The target is non-specific lipid-transfer protein 1 from pea (Pisum sativum), a small, disulfide-rich helical protein. The site is a mostly helical patch formed by the N-terminal region and a later helix with the loop that follows it.

Target sequence: ALSCGTVSADMAPCVTYLQAPNNASPPPPCCAGVKKLLAAATTTPDRQAACNCLKSAAGSIPKLNTNNAAALPGKCGVSIPYKISTSTNCNTVR

The binder is an antibody Fv, which starts as: VH: QVQLQESGPGLVKPSQTLSLTCSFSGFPFDTGDLRVGWIRQPSGKGLEWLAHISYNDDALYNPSLKSRLTISKDTSKNQVSLKITSVTAADTAVYFCARVELLNPEADSWGQGTLVTVSS VL: DIQMTQSTSSLSASVGDRVTITCRASQSINNNVNWYQQKPGKAVKLLIYWASNLQSGVPSRFSGSGSGTDYTLTISSLQQEDFATYFCQQSRGGTLTFGQGTKLEIK

Numbering is sequential along each chain. Binder residues are marked heavy or light, and unmarked residues belong to the target. Nothing here has been measured: the structures and all effects on binding are a model's predictions.

At the start, heavy L103 sits against M11, V15, A57 and I61, while heavy L60 and L102 meet P62. Light W50 covers C4, C53, S56 and A57, and light G93 and G94 form backbone hydrogen bonds with G59 and S60. Each step mutates the incumbent, meaning the best design up to that point, and its mutations are dropped unless they improve on it.

Step 1, light Y49I/G93V, is predicted to diminish binding. Framework residue light Y49 only grazes C4 and G5, and isoleucine makes no lasting contact. In CDR-L3, light V93 loses glycine's backbone hydrogen bond to G59. A side chain that branches so near the backbone may suit this loop poorly, though either mutation could be responsible.

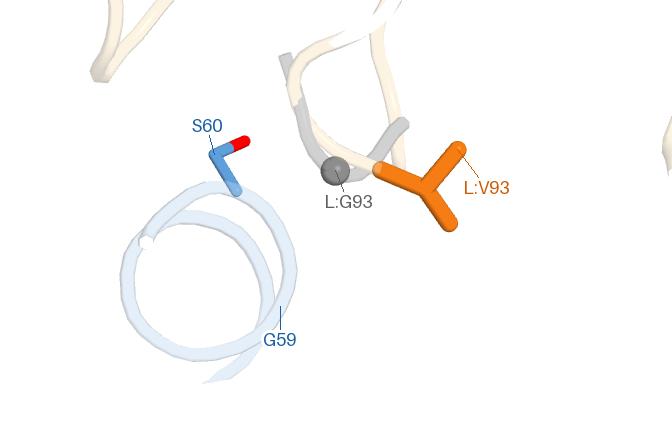
Light G93V near G59 and S60, with the old binder overlaid on the new pose (old side chain gray, new orange, target residues blue). Here and below, any dashes link polar atoms that lie close in one sampled model; the text counts only contacts that most of the models share.

Step 2, heavy L60D/N104T, sharply diminishes predicted binding. Beforehand, heavy L60 rests on P62 and heavy N104 brushes G5 and S8. The mutant cannot be placed reliably on the target, so its contacts offer no explanation.

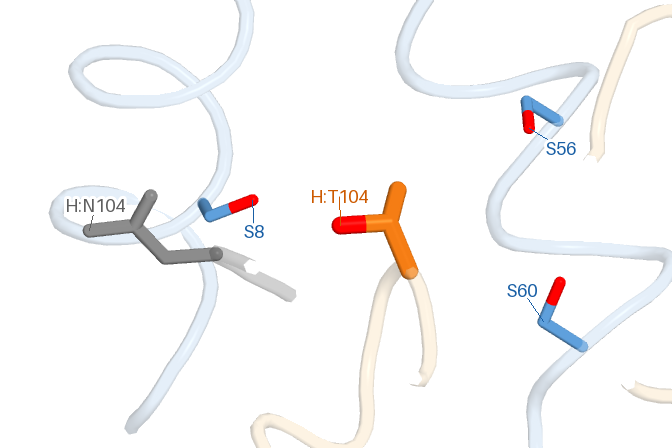
Heavy N104T near S8, S56 and S60, with the old binder overlaid on the new pose.

Step 3, light S91N/G94W, is also predicted to diminish binding greatly. Light S91 originally skims G59 and S60, and light G94 bonds to the S60 backbone. Tryptophan may be too bulky for so close an approach, but the new pose is too uncertain to tell.

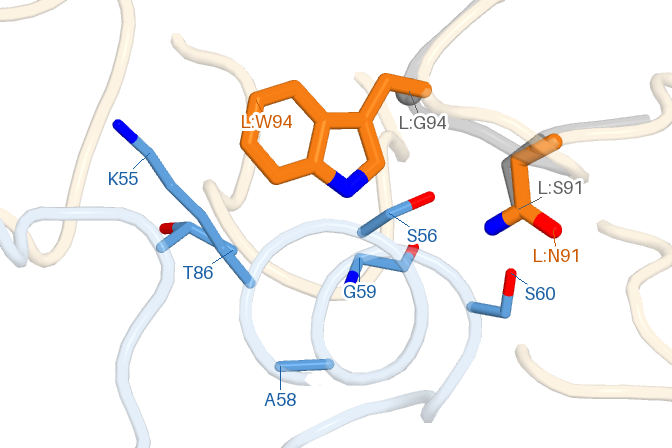
Light S91N/G94W near S56, G59 and S60, with the old binder overlaid.

Step 4, heavy L60D/P105G, is predicted to boost binding and becomes the incumbent. In CDR-H2, heavy D60 keeps the P62 contact and adds a salt bridge to K63. In CDR-H3, heavy G105 makes a backbone hydrogen bond to S60 where proline had no stable contact, perhaps because glycine frees the loop. Since the aspartate is acceptable here, suspicion for step 2 shifts toward heavy N104T.

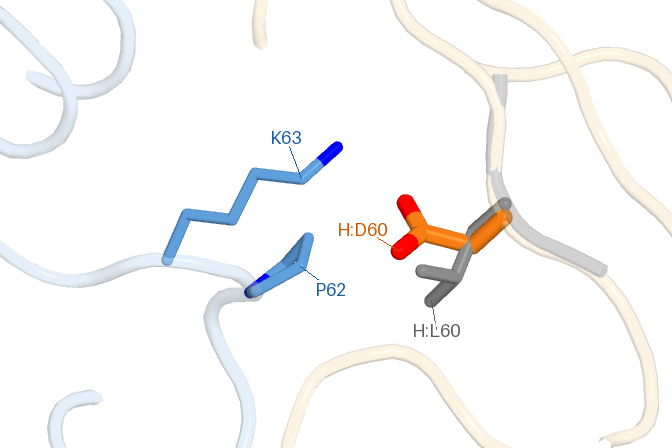
Heavy L60D beside P62 and K63.

With step 5, heavy N104T and light V33L, predicted binding diminishes steeply. Heavy N104 hydrogen-bonds to S56 in the incumbent, whereas threonine only grazes C4 and S8, and heavy L102 loses its backbone bond to S60. Light 33 has no steady target contact either way. Heavy T104 now features in two large losses, although never alone.

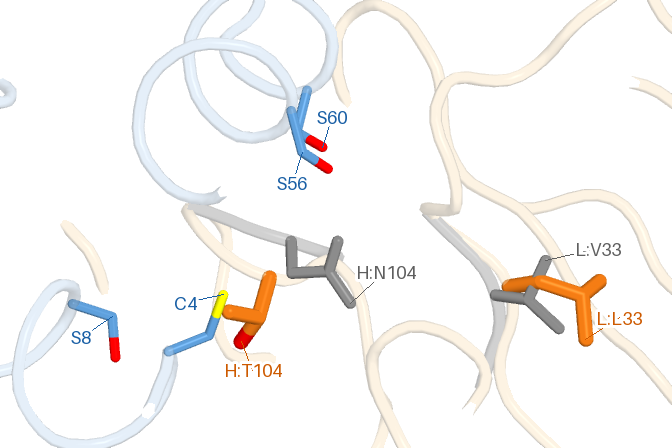
Heavy N104T and light V33L with C4, S8, S56 and S60.

Step 6 pairs heavy E101Y with light S91T and is predicted to boost binding, so both carry forward. Heavy Y101 gives up glutamate's hydrogen bond to S8, and light T91 trades a hydrogen bond with S60 for packing against it. The benefit may be indirect: heavy N104 now bonds to S8, heavy L103 regains I61, and heavy D58 regains Q19.

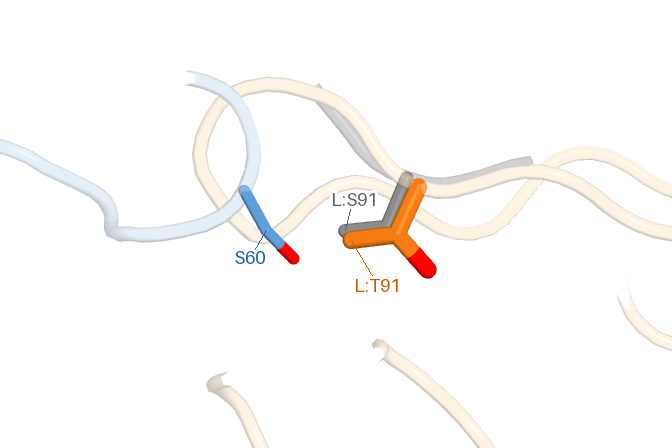
Light S91T beside S60.

Step 7, heavy G32N/L103F, is expected to diminish binding severely. Heavy N32 settles on V15, which glycine hardly reached. Heavy F103 retains M11, V15, A57 and I61 but loses leucine's contacts with S8 and A12, while heavy D58 lets go of Q19 and K63. The ring may fit this hydrophobic patch only by shifting the binder, though its effect is not isolated.

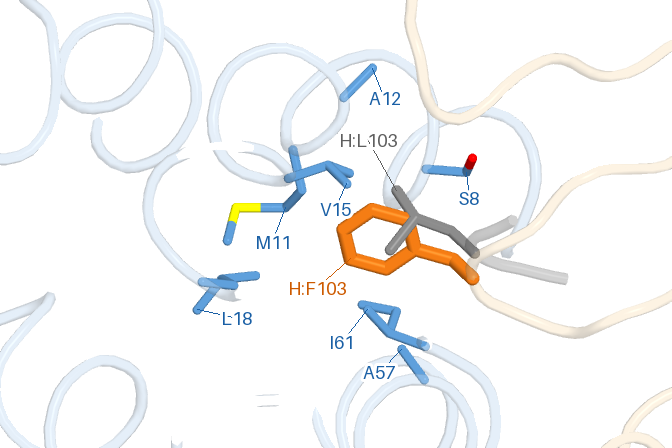
Heavy L103F among S8, M11, A12, V15, A57 and I61.

Step 8, heavy G32S with light G93K, leaves predicted binding about level, and the incumbent stays. Heavy S32 adds packing on V15 and T16 and hydrogen bonds to T16, while heavy D58 loses Q19. Light K93 preserves the backbone bonds to G59 and S60, so this position does not appear to need glycine.

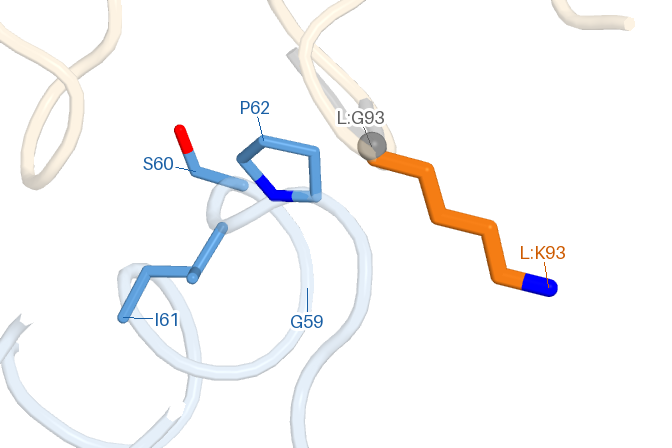
Light G93K alongside G59, S60, I61 and P62.

In step 9, heavy R35T and light N32I greatly diminish predicted binding. Heavy R35 lies at the fringe of Q19 and P62, and threonine holds neither. Light I32 presses on S56, which asparagine only skimmed. Elsewhere, heavy D58 loses Q19 and heavy L103 loses I61, suggesting that one or both original residues help position the loops.

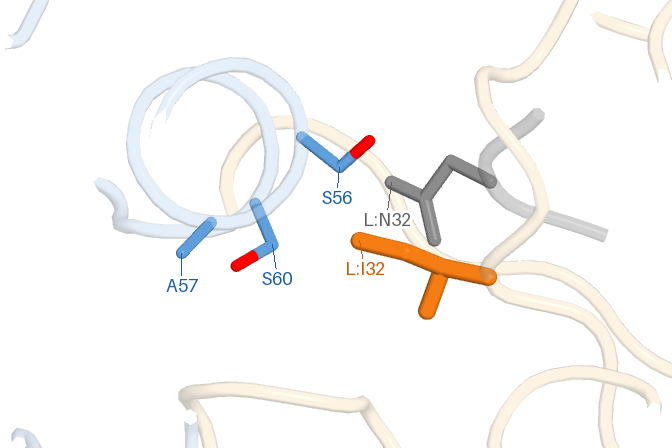
Light N32I near S56, A57 and S60.

Step 10, heavy D33S with light T91S, is predicted to diminish binding by a wide margin. Heavy S33 touches A12 and V15 as aspartate did, and light S91 returns from packing on S60 to hydrogen-bonding with it. These local contacts explain little, but heavy L103 does slip off S8 and I61.

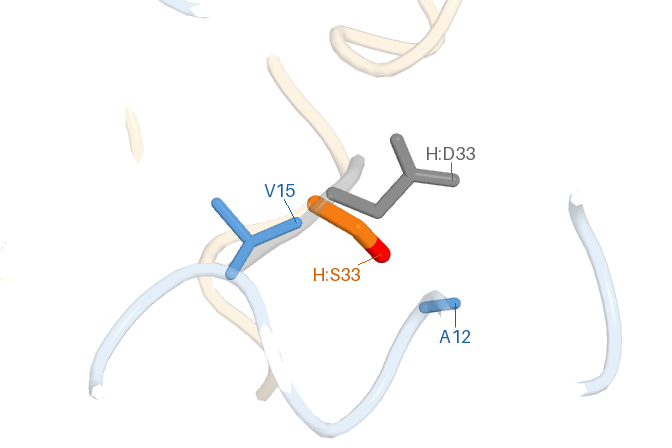
Heavy D33S beside A12 and V15.

Step 11, heavy N104S with light W50L, makes little difference to predicted binding and is not kept. Serine loses the heavy N104 hydrogen bond to S8. Light L50 touches only C4, where tryptophan also reached N52, C53 and S56. New contacts from light N32 to S56 may compensate.

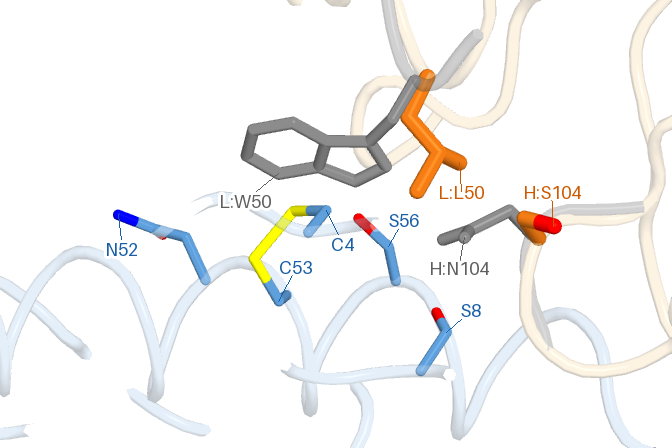
Light W50L and heavy N104S with C4, S8, N52, C53 and S56.

Step 12, light T91S/G93K, boosts predicted binding and gives a new incumbent. Light S91 swaps packing for a hydrogen bond to S60, and light K93 keeps the backbone bonds to G59 and S60. The lysine side chain shows no contact that explains the gain, and each mutation has appeared before without an improvement, so context seems to matter. The result also makes heavy D33S the likelier cause of the loss in step 10.

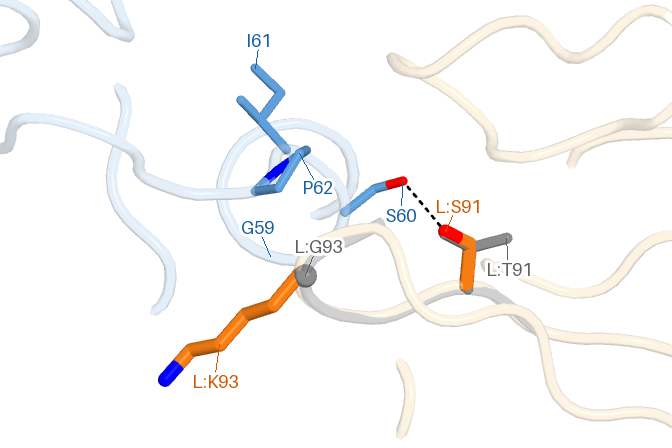
Light T91S/G93K alongside G59, S60, I61 and P62.

After step 13, light N30D/S91Q, predicted binding is essentially unchanged, so the incumbent holds. Light D30 reproduces asparagine's contacts with K55 and S56, and the longer light Q91 engages S60 more extensively than serine. Against that, heavy A59 and D60 lose their links to K63, which may cancel any benefit.

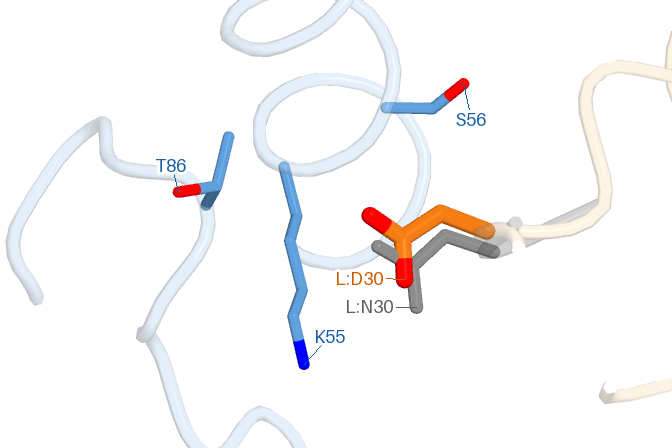
Light N30D near K55, S56 and T86.

Step 14, heavy G32W with light N30T, is predicted to diminish binding drastically. In the incumbent, heavy G32 lies just beside V15 and T16, and light N30 contacts K55 and S56. No dependable pose emerges for the mutant, so crowding by tryptophan is only a guess.

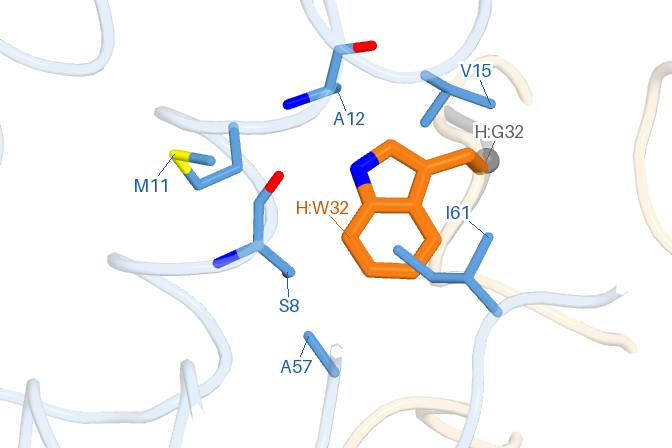
Heavy G32W with M11, A12, V15 and I61, with the old binder overlaid.

Step 15, heavy G32Y with light S91Q, strongly diminishes predicted binding too. Tyrosine lies against V15 and T16, but heavy D33 loses V15 and heavy D58 and A59 lose K63. Light Q91 touches S60 without serine's hydrogen bond. Because that glutamine is tolerated in step 13, bulk at heavy 32 is the more probable problem.

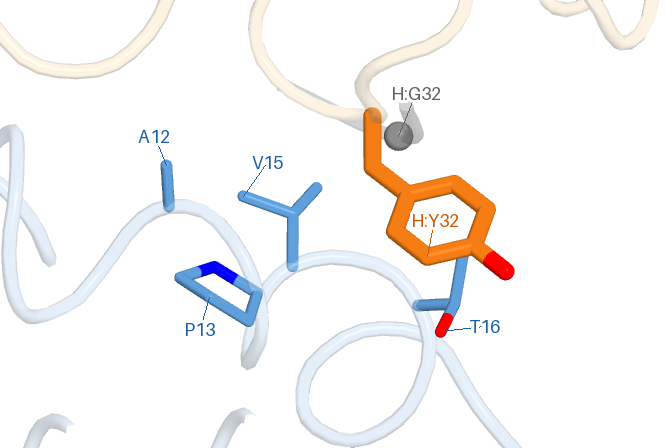
Heavy G32Y beside A12, P13, V15 and T16.

Step 16, heavy G32S/N104Q, has a roughly neutral predicted effect and is set aside. Heavy S32 hydrogen-bonds to A12 and T16. Heavy Q104 exchanges the S8 bond for bonds to C53 and S56, plus contact with C4. Added hydrogen bonds need not pay off, since polar groups must shed water to form them.

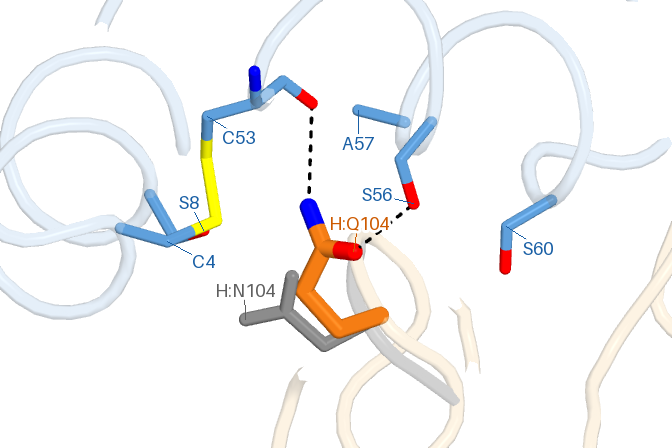
Heavy N104Q among C4, S8, C53 and S56.

Step 17, heavy D60I/N104G, is predicted to boost binding slightly and takes over as incumbent. Heavy I60 stays on P62 without the K63 salt bridge, and heavy G104 gives up the S8 bond. Meanwhile heavy L102 gains I61, heavy D58 recovers Q19, and the backbone bond to S60 passes from heavy L102 to L103. A more flexible CDR-H3 may seat better, or isoleucine may suit the nonpolar proline ring.

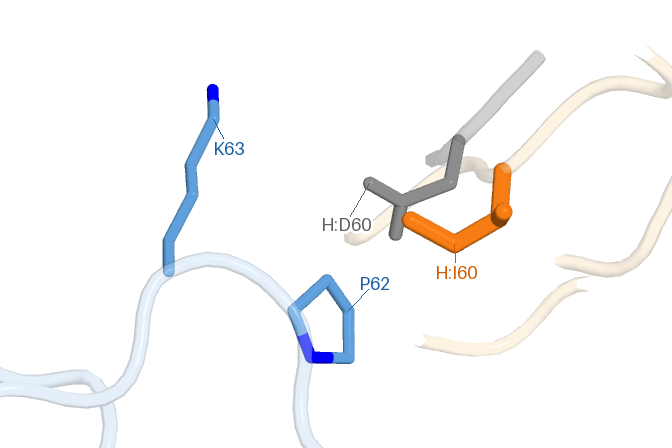
Heavy D60I beside P62 and K63.

The best design overall is the one from step 17, with predicted binding far better than the start. Its net mutations are heavy L60I/E101Y/N104G/P105G and light G93K, and its interface is modelled with confidence.

Final sequence: VH: QVQLQESGPGLVKPSQTLSLTCSFSGFPFDTGDLRVGWIRQPSGKGLEWLAHISYNDDAIYNPSLKSRLTISKDTSKNQVSLKITSVTAADTAVYFCARVYLLGGEADSWGQGTLVTVSS VL: DIQMTQSTSSLSASVGDRVTITCRASQSINNNVNWYQQKPGKAVKLLIYWASNLQSGVPSRFSGSGSGTDYTLTISSLQQEDFATYFCQQSRKGTLTFGQGTKLEIK

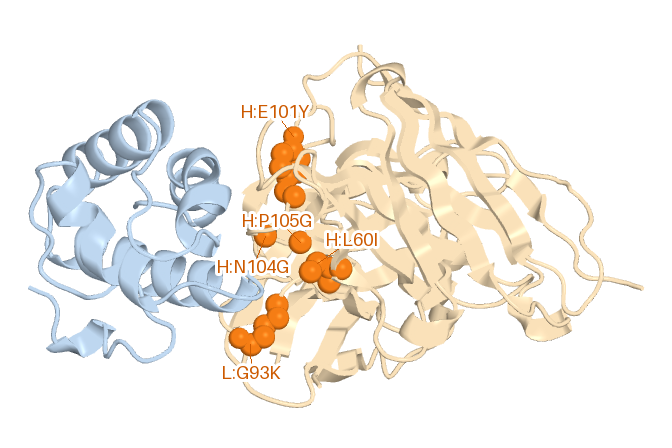
The final complex, with the target pale blue, the binder pale orange and side chains that differ from the start as orange spheres.

For this target, the predictions favor a hydrophobic center edged by backbone hydrogen bonds. Leucine at heavy 103 covers S8, M11, V15, A57 and I61, heavy L102 meets I61 and P62, and heavy 60 rests on P62 as either isoleucine or aspartate. Light K93 and G94 pair with the G59 and S60 backbone. Around them, aspartates at heavy 33 and 58 meet A12 and Q19, while light N30 and W50 contact S56, with aspartate and leucine respectively tolerated in the pairs tried.

The favored CDR-H3 has tyrosine at heavy 101 and glycines at heavy 104 and 105, probably for the shape they allow. Because mutations come in pairs, the warnings are inferences. The predictions favor keeping heavy 32 as glycine or serine, retaining heavy D33, R35 and L103 and light N32, and avoiding threonine at heavy 104, valine at light 93 and tryptophan at light 94.